Researcher: What surface of the target, a glutaredoxin domain-containing protein from Saccharomycetaceae, does this nanobody cover?

Target: MVSQETINHVKDLINEKDVFVASKSYCPYSKAALNTLFTELNVPTSKALVLQVNQLPEGSDIQDALLELTGQRTVPNIYIKGKHIGGNDDLQILKQSGKLEKLLEGILE

Starting nanobody: QVQLQESGGGLVQPGGSLRLSCAASGSKFSLSIMGWYRQPPGKQREWVATISRKGSTGYADSVKGRFAISRDNAKNTVYLQMNDLKPEDTAVYYCNALYGLGLSWGQGTQVTVSS

Backbone model:
Amino acid sequence: MVSQETINHVKDLINEKDVFVASKSYCPYSKAALNTLFTELNVPTSKALVLQVNQLPEGSDIQDALLELTGQRTVPNIYIKGKHIGGNDDLQILKQSGKLEKLLEGILE
Amino acid sequence: QVQLQESGGGLVQPGGSLRLSCAASGSKFSLSIMGWYRQPPGKQREWVATISRKGSTGYADSVKGRFAISRDNAKNTVYLQMNDLKPEDTAVYYCNALYGLGLSWGQGTQVTVSS
Repeated sequence: MVSQETINHVKDLINEKDVFVASKSYCPYSKAALNTLFTELNVPTSKALVLQVNQLPEGSDIQDALLELTGQRTVPNIYIKGKHIGGNDDLQILKQSGKLEKLLEGILE
Repeated sequence: QVQLQESGGGLVQPGGSLRLSCAASGSKFSLSIMGWYRQPPGKQREWVATISRKGSTGYADSVKGRFAISRDNAKNTVYLQMNDLKPEDTAVYYCNALYGLGLSWGQGTQVTVSS
């Protein structure tokens, strides 16, 4: 059971930076999403927050809050400019259509 | 690279209070979330409290109403005020900070609650 306090906390984290990703360090889909954002497209790390939820004791509580907020508990769980993008498949579709670069305008410099 | 140093641990009687501090250094400040965790003897590290840059907080149920997390962004420091301490609070307390893709942990400070 996730508390409203935890949900509000996660909302703050989602909106603190231009890019938010909940990730697990061993997850191939999380790794692919991070590679696309930070290596291929060069999103500045100063404009992002990545939570490796497998490395945080409260990681499951964070995933429960994300489930409540979005309907998605799985990783990667991606927000850009406060908007829920989804998982890695959703991110790659946006990239293939060119819409991801457009969404990242002002972030990439 | 962010470096974290905890202080303020010690021996205290049940019902007593301690205030832990954790200072961050090594970068211009863009720490998003800072937190306190603890590892009781023979147990895994567990979450105690976290605080966002804007000051929103989260607490484990076992410490709600007794512990208060705060931060001073100008000093790059997070604090944990621990009141009404119980023997079950005995642990090594660690702070952490998340920033961009990074996560840094401190070395820990011992808190012992014993009569």

Modeller: It covers a helix near the N terminus, a neighbouring strand and nearby loops. With each chain numbered sequentially, binder Thr50 and Ser56 in CDR2 hydrogen-bond to the helix at target His9, and Ser56 also to Asp12. Binder Ile33 rests on target Leu13, and binder Leu101 in CDR3 sits against Phe38, Thr45 and Val50. From the framework, Tyr37 and Trp47 meet target Glu58, while Lys64 pairs with target Glu5. All structures and binding effects here are predictions, and experiments might show otherwise.

Researcher: With that as the template, what does Ser30Arg + Gly58Ala + Leu101Ile do?

Modeller: It is predicted to impair binding severely. Isoleucine branches closer to the backbone than leucine and might fit the target's Phe38 patch poorly, but the variant has no reliable pose, and the three effects cannot be separated.

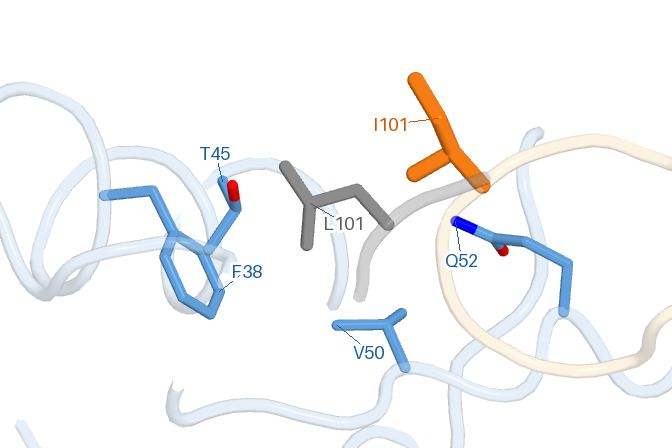
Leu101Ile overlaid on the template's pose, with the old side chain gray, the new one orange, and target Phe38, Thr45, Val50 and Gln52 blue. The close-ups each come from a single predicted structure, whose polar contacts are dashed; the text follows the consensus of the predictions, so the two can differ.

Researcher: And Ser32Asp + Lys54Ser + Gly58Ala?

Modeller: Predicted binding is greatly improved, and this becomes the template. In CDR1, Ser32 only grazed the target, whereas Asp32 forms a salt bridge with Lys17 and contacts Leu49. In CDR2, Ser54 hydrogen-bonds to target Glu16, where lysine had no lasting partner, and Ala58 adds a methyl against target Glu5 and His9. Binder Trp105 also gains target Pro57. Any of the three mutations may contribute.

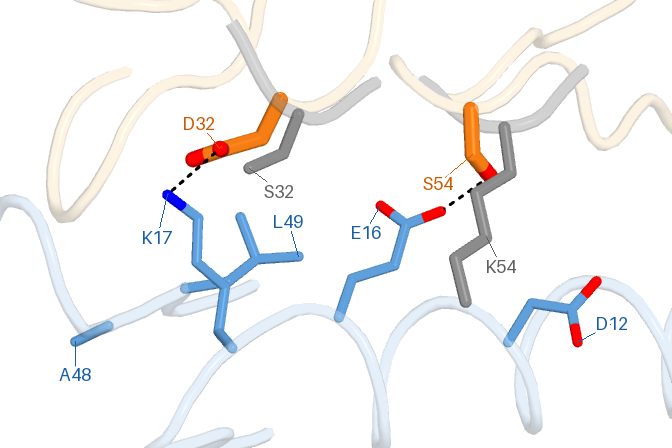
Ser32Asp + Lys54Ser with target Glu16, Lys17 and Leu49.

Researcher: What about Ser54Ile?

Modeller: It is expected to help, and is carried forward. The hydrogen bond to target Glu16 gives way to packing against that residue. Perhaps covering glutamate's methylene groups is worth more than a hydrogen bond that water can replace.

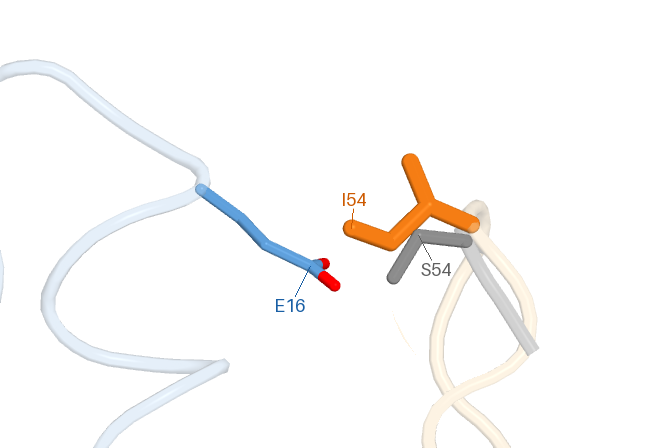
Ser54Ile with target Glu16.

Researcher: How does Ala58Val + Leu98Phe fare?

Modeller: Predicted binding is sharply reduced. Val58 touches target Glu5 as well as His9, and Phe98 in CDR3 lies against target Leu51 and Leu56, which leucine only brushed. However, binder Thr50 loses its bond to His9, Asp32 leaves Leu49, and Trp105 leaves Pro57. The added bulk may prop the surfaces apart.

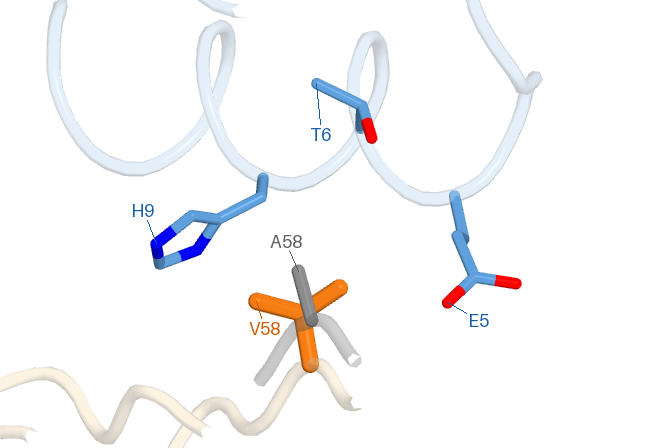
Ala58Val with target Glu5, Thr6 and His9.

Researcher: And Asp32Tyr + Thr57Gln?

Modeller: The pair is predicted to be very damaging. No dependable pose emerges, but neutral tyrosine cannot keep the salt bridge to target Lys17, a plausible cost. Binder Thr57 only skimmed the helix, so glutamine's role is unclear.

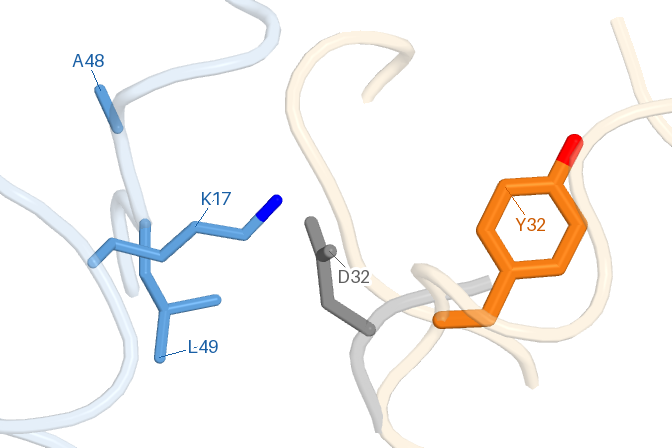
Asp32Tyr overlaid on the template's pose, with target Lys17, Ala48 and Leu49.

Researcher: What happens with Ile33Tyr + Thr50Ser + Ser52Arg?

Modeller: This is expected to hurt badly. In the template, Ile33 contacts target Leu13 and Leu49, while Thr50 and Ser52 hydrogen-bond to His9 and Glu16 respectively. Tyrosine and arginine may be too large here, though the variant's placement is too uncertain to tell.

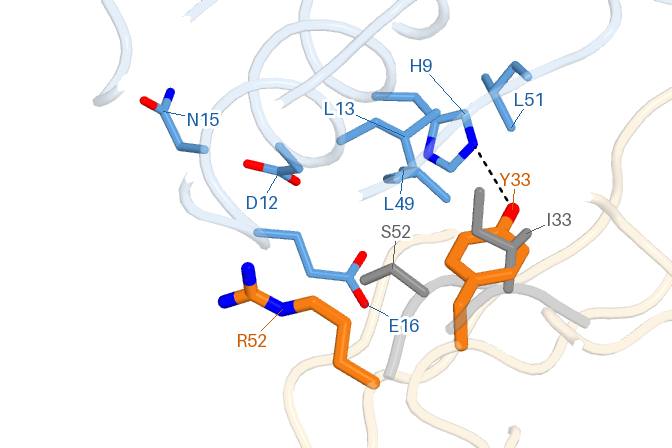
Ile33Tyr + Ser52Arg with target His9, Leu13, Glu16 and Leu49.

Researcher: And Ser52Asn + Leu101Tyr?

Modeller: Predicted binding is much reduced. Tyr101 keeps leucine's partners and adds target Leu34, but Asn52 loses serine's bond to Glu16. Binder Ile54 also leaves Glu16, and Ser56 loses a bond to His9. Although binder Arg53 now pairs with Glu16, it approaches the like charge of Lys17, as binder Asp32 does that of Glu16. The disturbed CDR2 network may outweigh the gains.

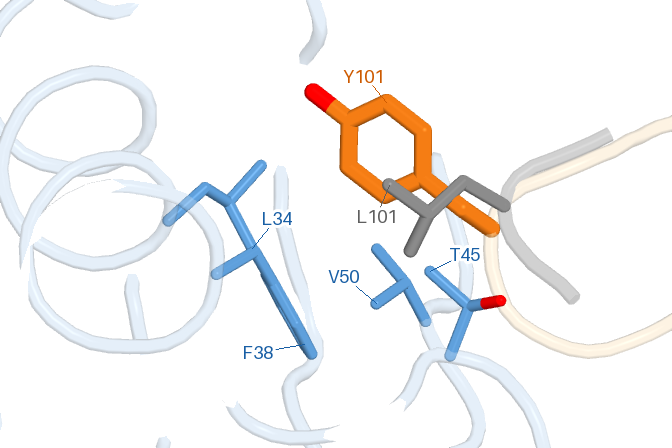
Leu101Tyr with target Leu34, Phe38, Thr45 and Val50.

Researcher: What of Ile54Ala + Gly100Thr?

Modeller: It is predicted to impair binding greatly. Alanine offers target Glu16 less surface, and threonine might crowd target Thr45 and Val50, which Gly100 just reached. Without a trustworthy pose, both ideas remain guesses.

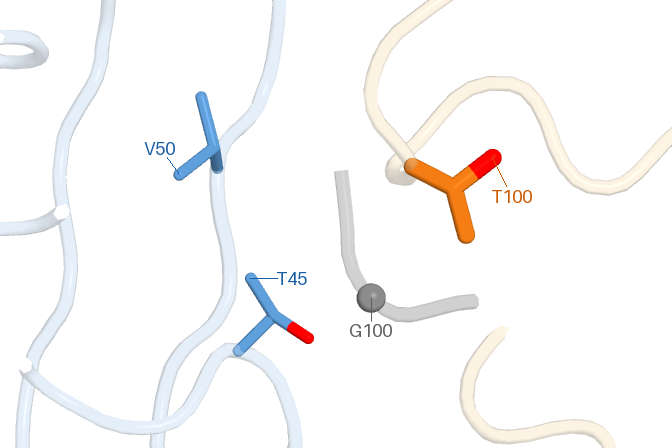
Gly100Thr overlaid on the template's pose, with target Thr45 and Val50.

Researcher: And Asp32Ser + Ser56Gly + Tyr59His?

Modeller: These are expected to hurt considerably. The pose is unresolved, but the variant removes the charge facing target Lys17 and the hydroxyl serving His9 and Asp12, both likely losses. Binder Tyr59 had only marginal contact with Glu5.

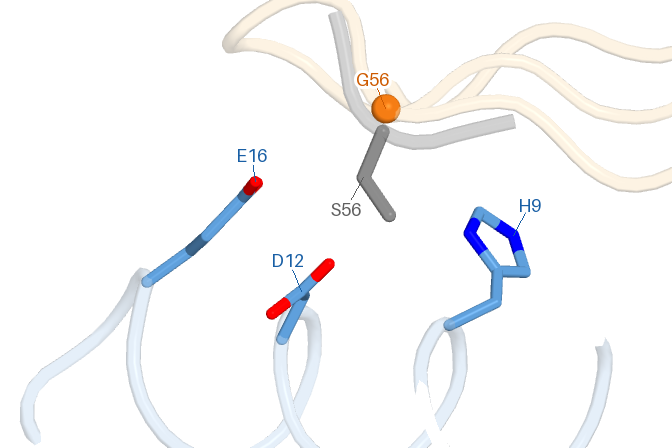
Ser56Gly overlaid on the template's pose, with target His9, Asp12 and Glu16.

Researcher: What does Thr50Tyr + Ile54Trp do?

Modeller: It is predicted to be highly damaging. Tyr50 still hydrogen-bonds to target His9 and adds packing, but Trp54 hardly reaches Glu16. Binder Ser52 and Ser56 lose bonds to the helix, and Ile33 leaves target Leu49. New contacts from binder Arg45 to Pro57 and the Tyr59 backbone to Glu5 apparently cannot compensate.

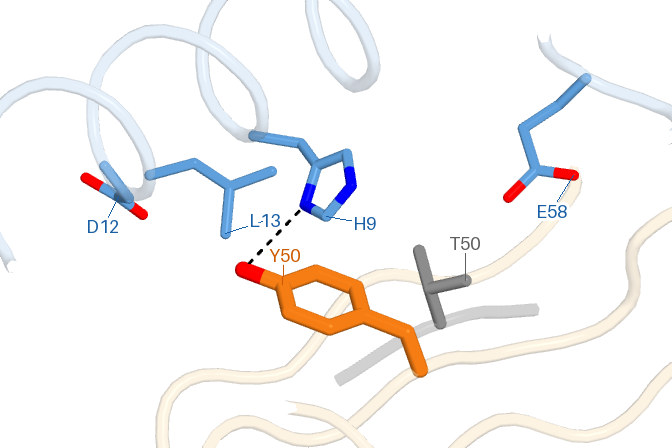
Thr50Tyr with target His9, Asp12, Leu13 and Glu58.

Researcher: And Thr57Glu + Ala58Tyr + Leu103Phe?

Modeller: Predicted binding is strongly reduced, with no credible pose. Glutamate could be repelled by target Glu5, and the rings may not fit where Ala58 met target His9 and Leu103 met target Leu56.

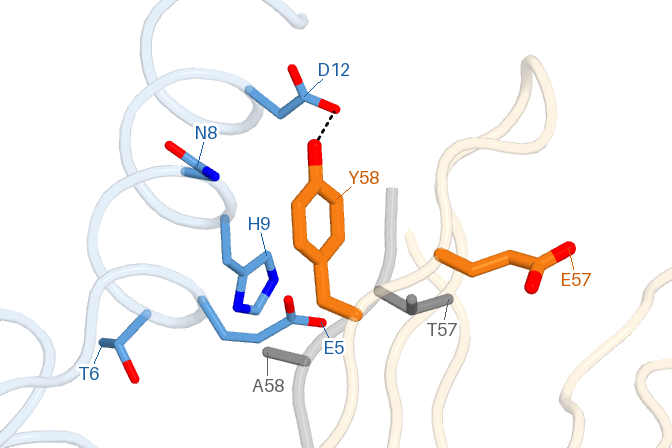
Thr57Glu + Ala58Tyr with target Glu5, His9 and Asp12.

Researcher: How about Lys28Thr + Ile33Leu + Ile54Ser?

Modeller: This is predicted to impair binding heavily. Ser54 undoes the earlier gain at target Glu16, Leu33 reshapes the side chain facing Leu13 and Leu49, and Lys28 had no stable contact. With no reliable pose, the contacts do not explain so large a drop.

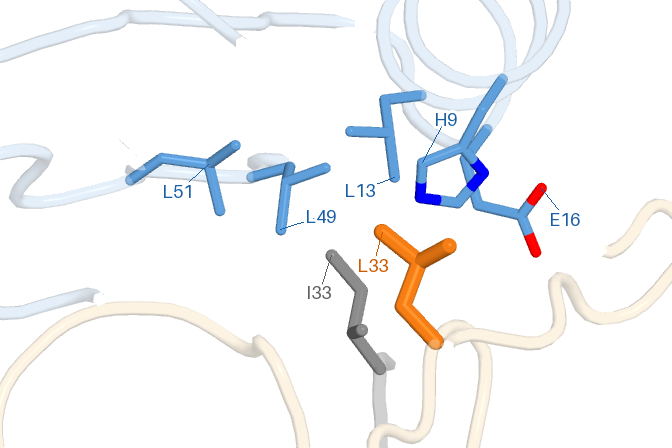
Ile33Leu with target Leu13, Leu49 and Leu51.

Researcher: And Ile33Leu + Leu98Ile?

Modeller: The pair is predicted to be advantageous, and gives the new template. Leu33 keeps target Leu13 but releases Leu49, while Ile98 settles against target Leu56, previously only grazed. Binder Asp32 shifts its packing from Leu49 to Lys17. Ile98 may improve the fit without adding volume, though neither mutation is isolated.

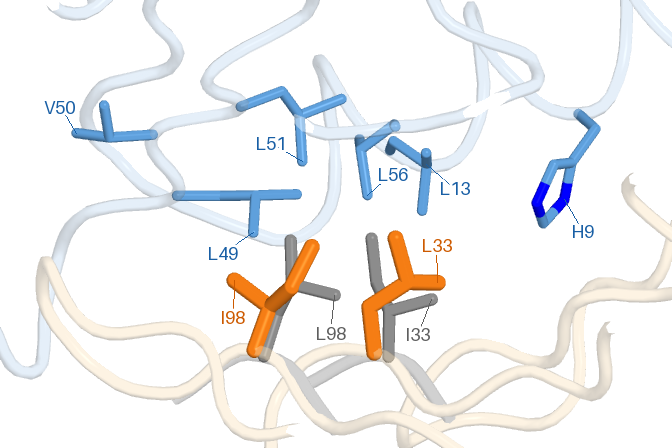
Ile33Leu + Leu98Ile with target Leu13, Leu49, Leu51 and Leu56.

Researcher: What about Arg53Tyr + Leu101Ile?

Modeller: It is expected to hurt greatly. Tyrosine removes a positive charge near target Lys17, while isoleucine alters the shape presented to Phe38, Thr45 and Val50. The nanobody cannot be placed reliably, and either could be responsible.

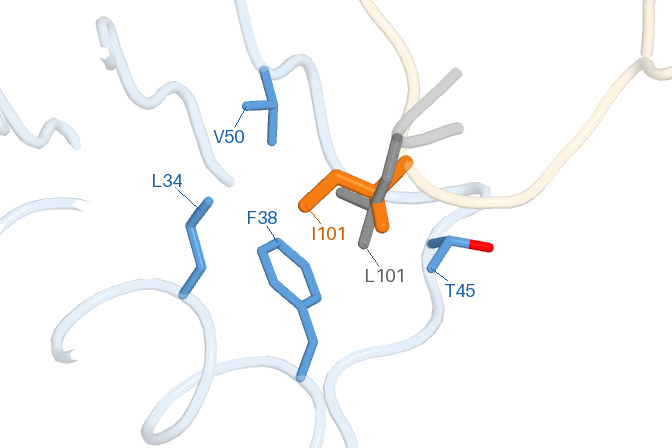
Leu101Ile with target Leu34, Phe38, Thr45 and Val50.

Researcher: And Leu31Ile?

Modeller: Predicted binding is essentially unchanged, so the template stays. Neither side chain at this CDR1 position holds a target contact, although binder Asp32 regains Leu49.

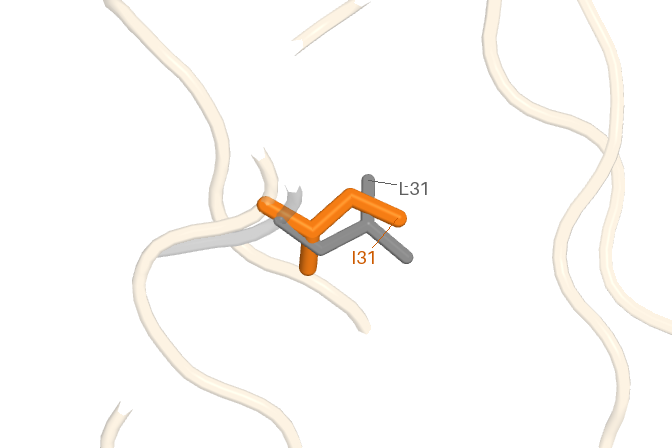
Leu31Ile, with no target residue near enough to draw.

Researcher: What does Arg53Tyr do alone?

Modeller: It is predicted to be severely damaging. The like-charge pairing with target Lys17 disappears, but tyrosine finds no lasting partner, the pose shifts, and binder Ala58 loses Glu5. Arginine may support the loop's shape or suit the acidic helix overall, though the contacts do not settle this.

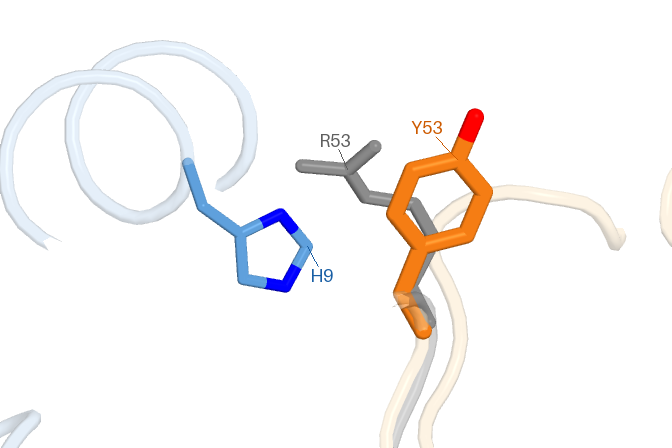
Arg53Tyr with target His9, the old binder overlaid on the new pose.

Researcher: And Ser30Arg alone?

Modeller: It is predicted to be tolerated, with about the same binding, and is not kept. Neither residue engages the target steadily. Since Gly58Ala also appears in an improved variant, suspicion for the first variant's drop falls on Leu101Ile, although the templates differ.

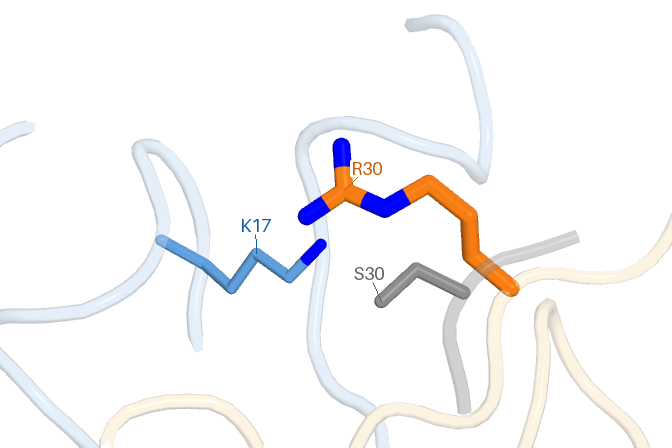
Ser30Arg with target Lys17.

Researcher: Which design is best overall?

Modeller: The one carrying Ser32Asp + Ile33Leu + Lys54Ile + Gly58Ala + Leu98Ile. Its predicted binding is greatly improved over the start, with a confidently modelled interface.

Final nanobody: QVQLQESGGGLVQPGGSLRLSCAASGSKFSLDLMGWYRQPPGKQREWVATISRIGSTAYADSVKGRFAISRDNAKNTVYLQMNDLKPEDTAVYYCNAIYGLGLSWGQGTQVTVSS

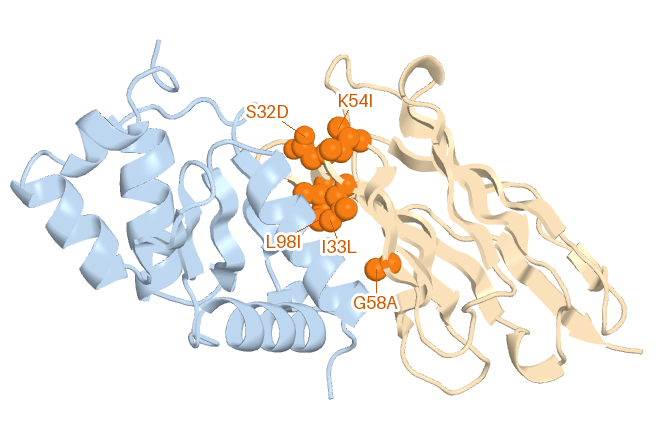
The final complex, with the target pale blue, the binder pale orange and side chains differing from the start as orange spheres.

Researcher: So what does this target want from a binder?

Modeller: Along the helix, the predictions favor small hydroxyl-bearing residues at binder positions 50, 52 and 56 for target His9, Asp12 and Glu16, with alanine at 58, isoleucine at 54 and arginine retained at 53. They favor aspartate at 32 opposite target Lys17, and aliphatic side chains on the nonpolar patches: binder Leu33 on Leu13, Ile98 and Leu103 on Leu56, and Leu101 on Phe38 and Val50. Framework Tyr37, Trp47, Lys64 and Trp105 also carry contacts, but are never varied. The predictions argue against stripping the polar contacts or adding bulk: every variant introducing an aromatic ring fares much worse, though only Arg53Tyr shows that alone.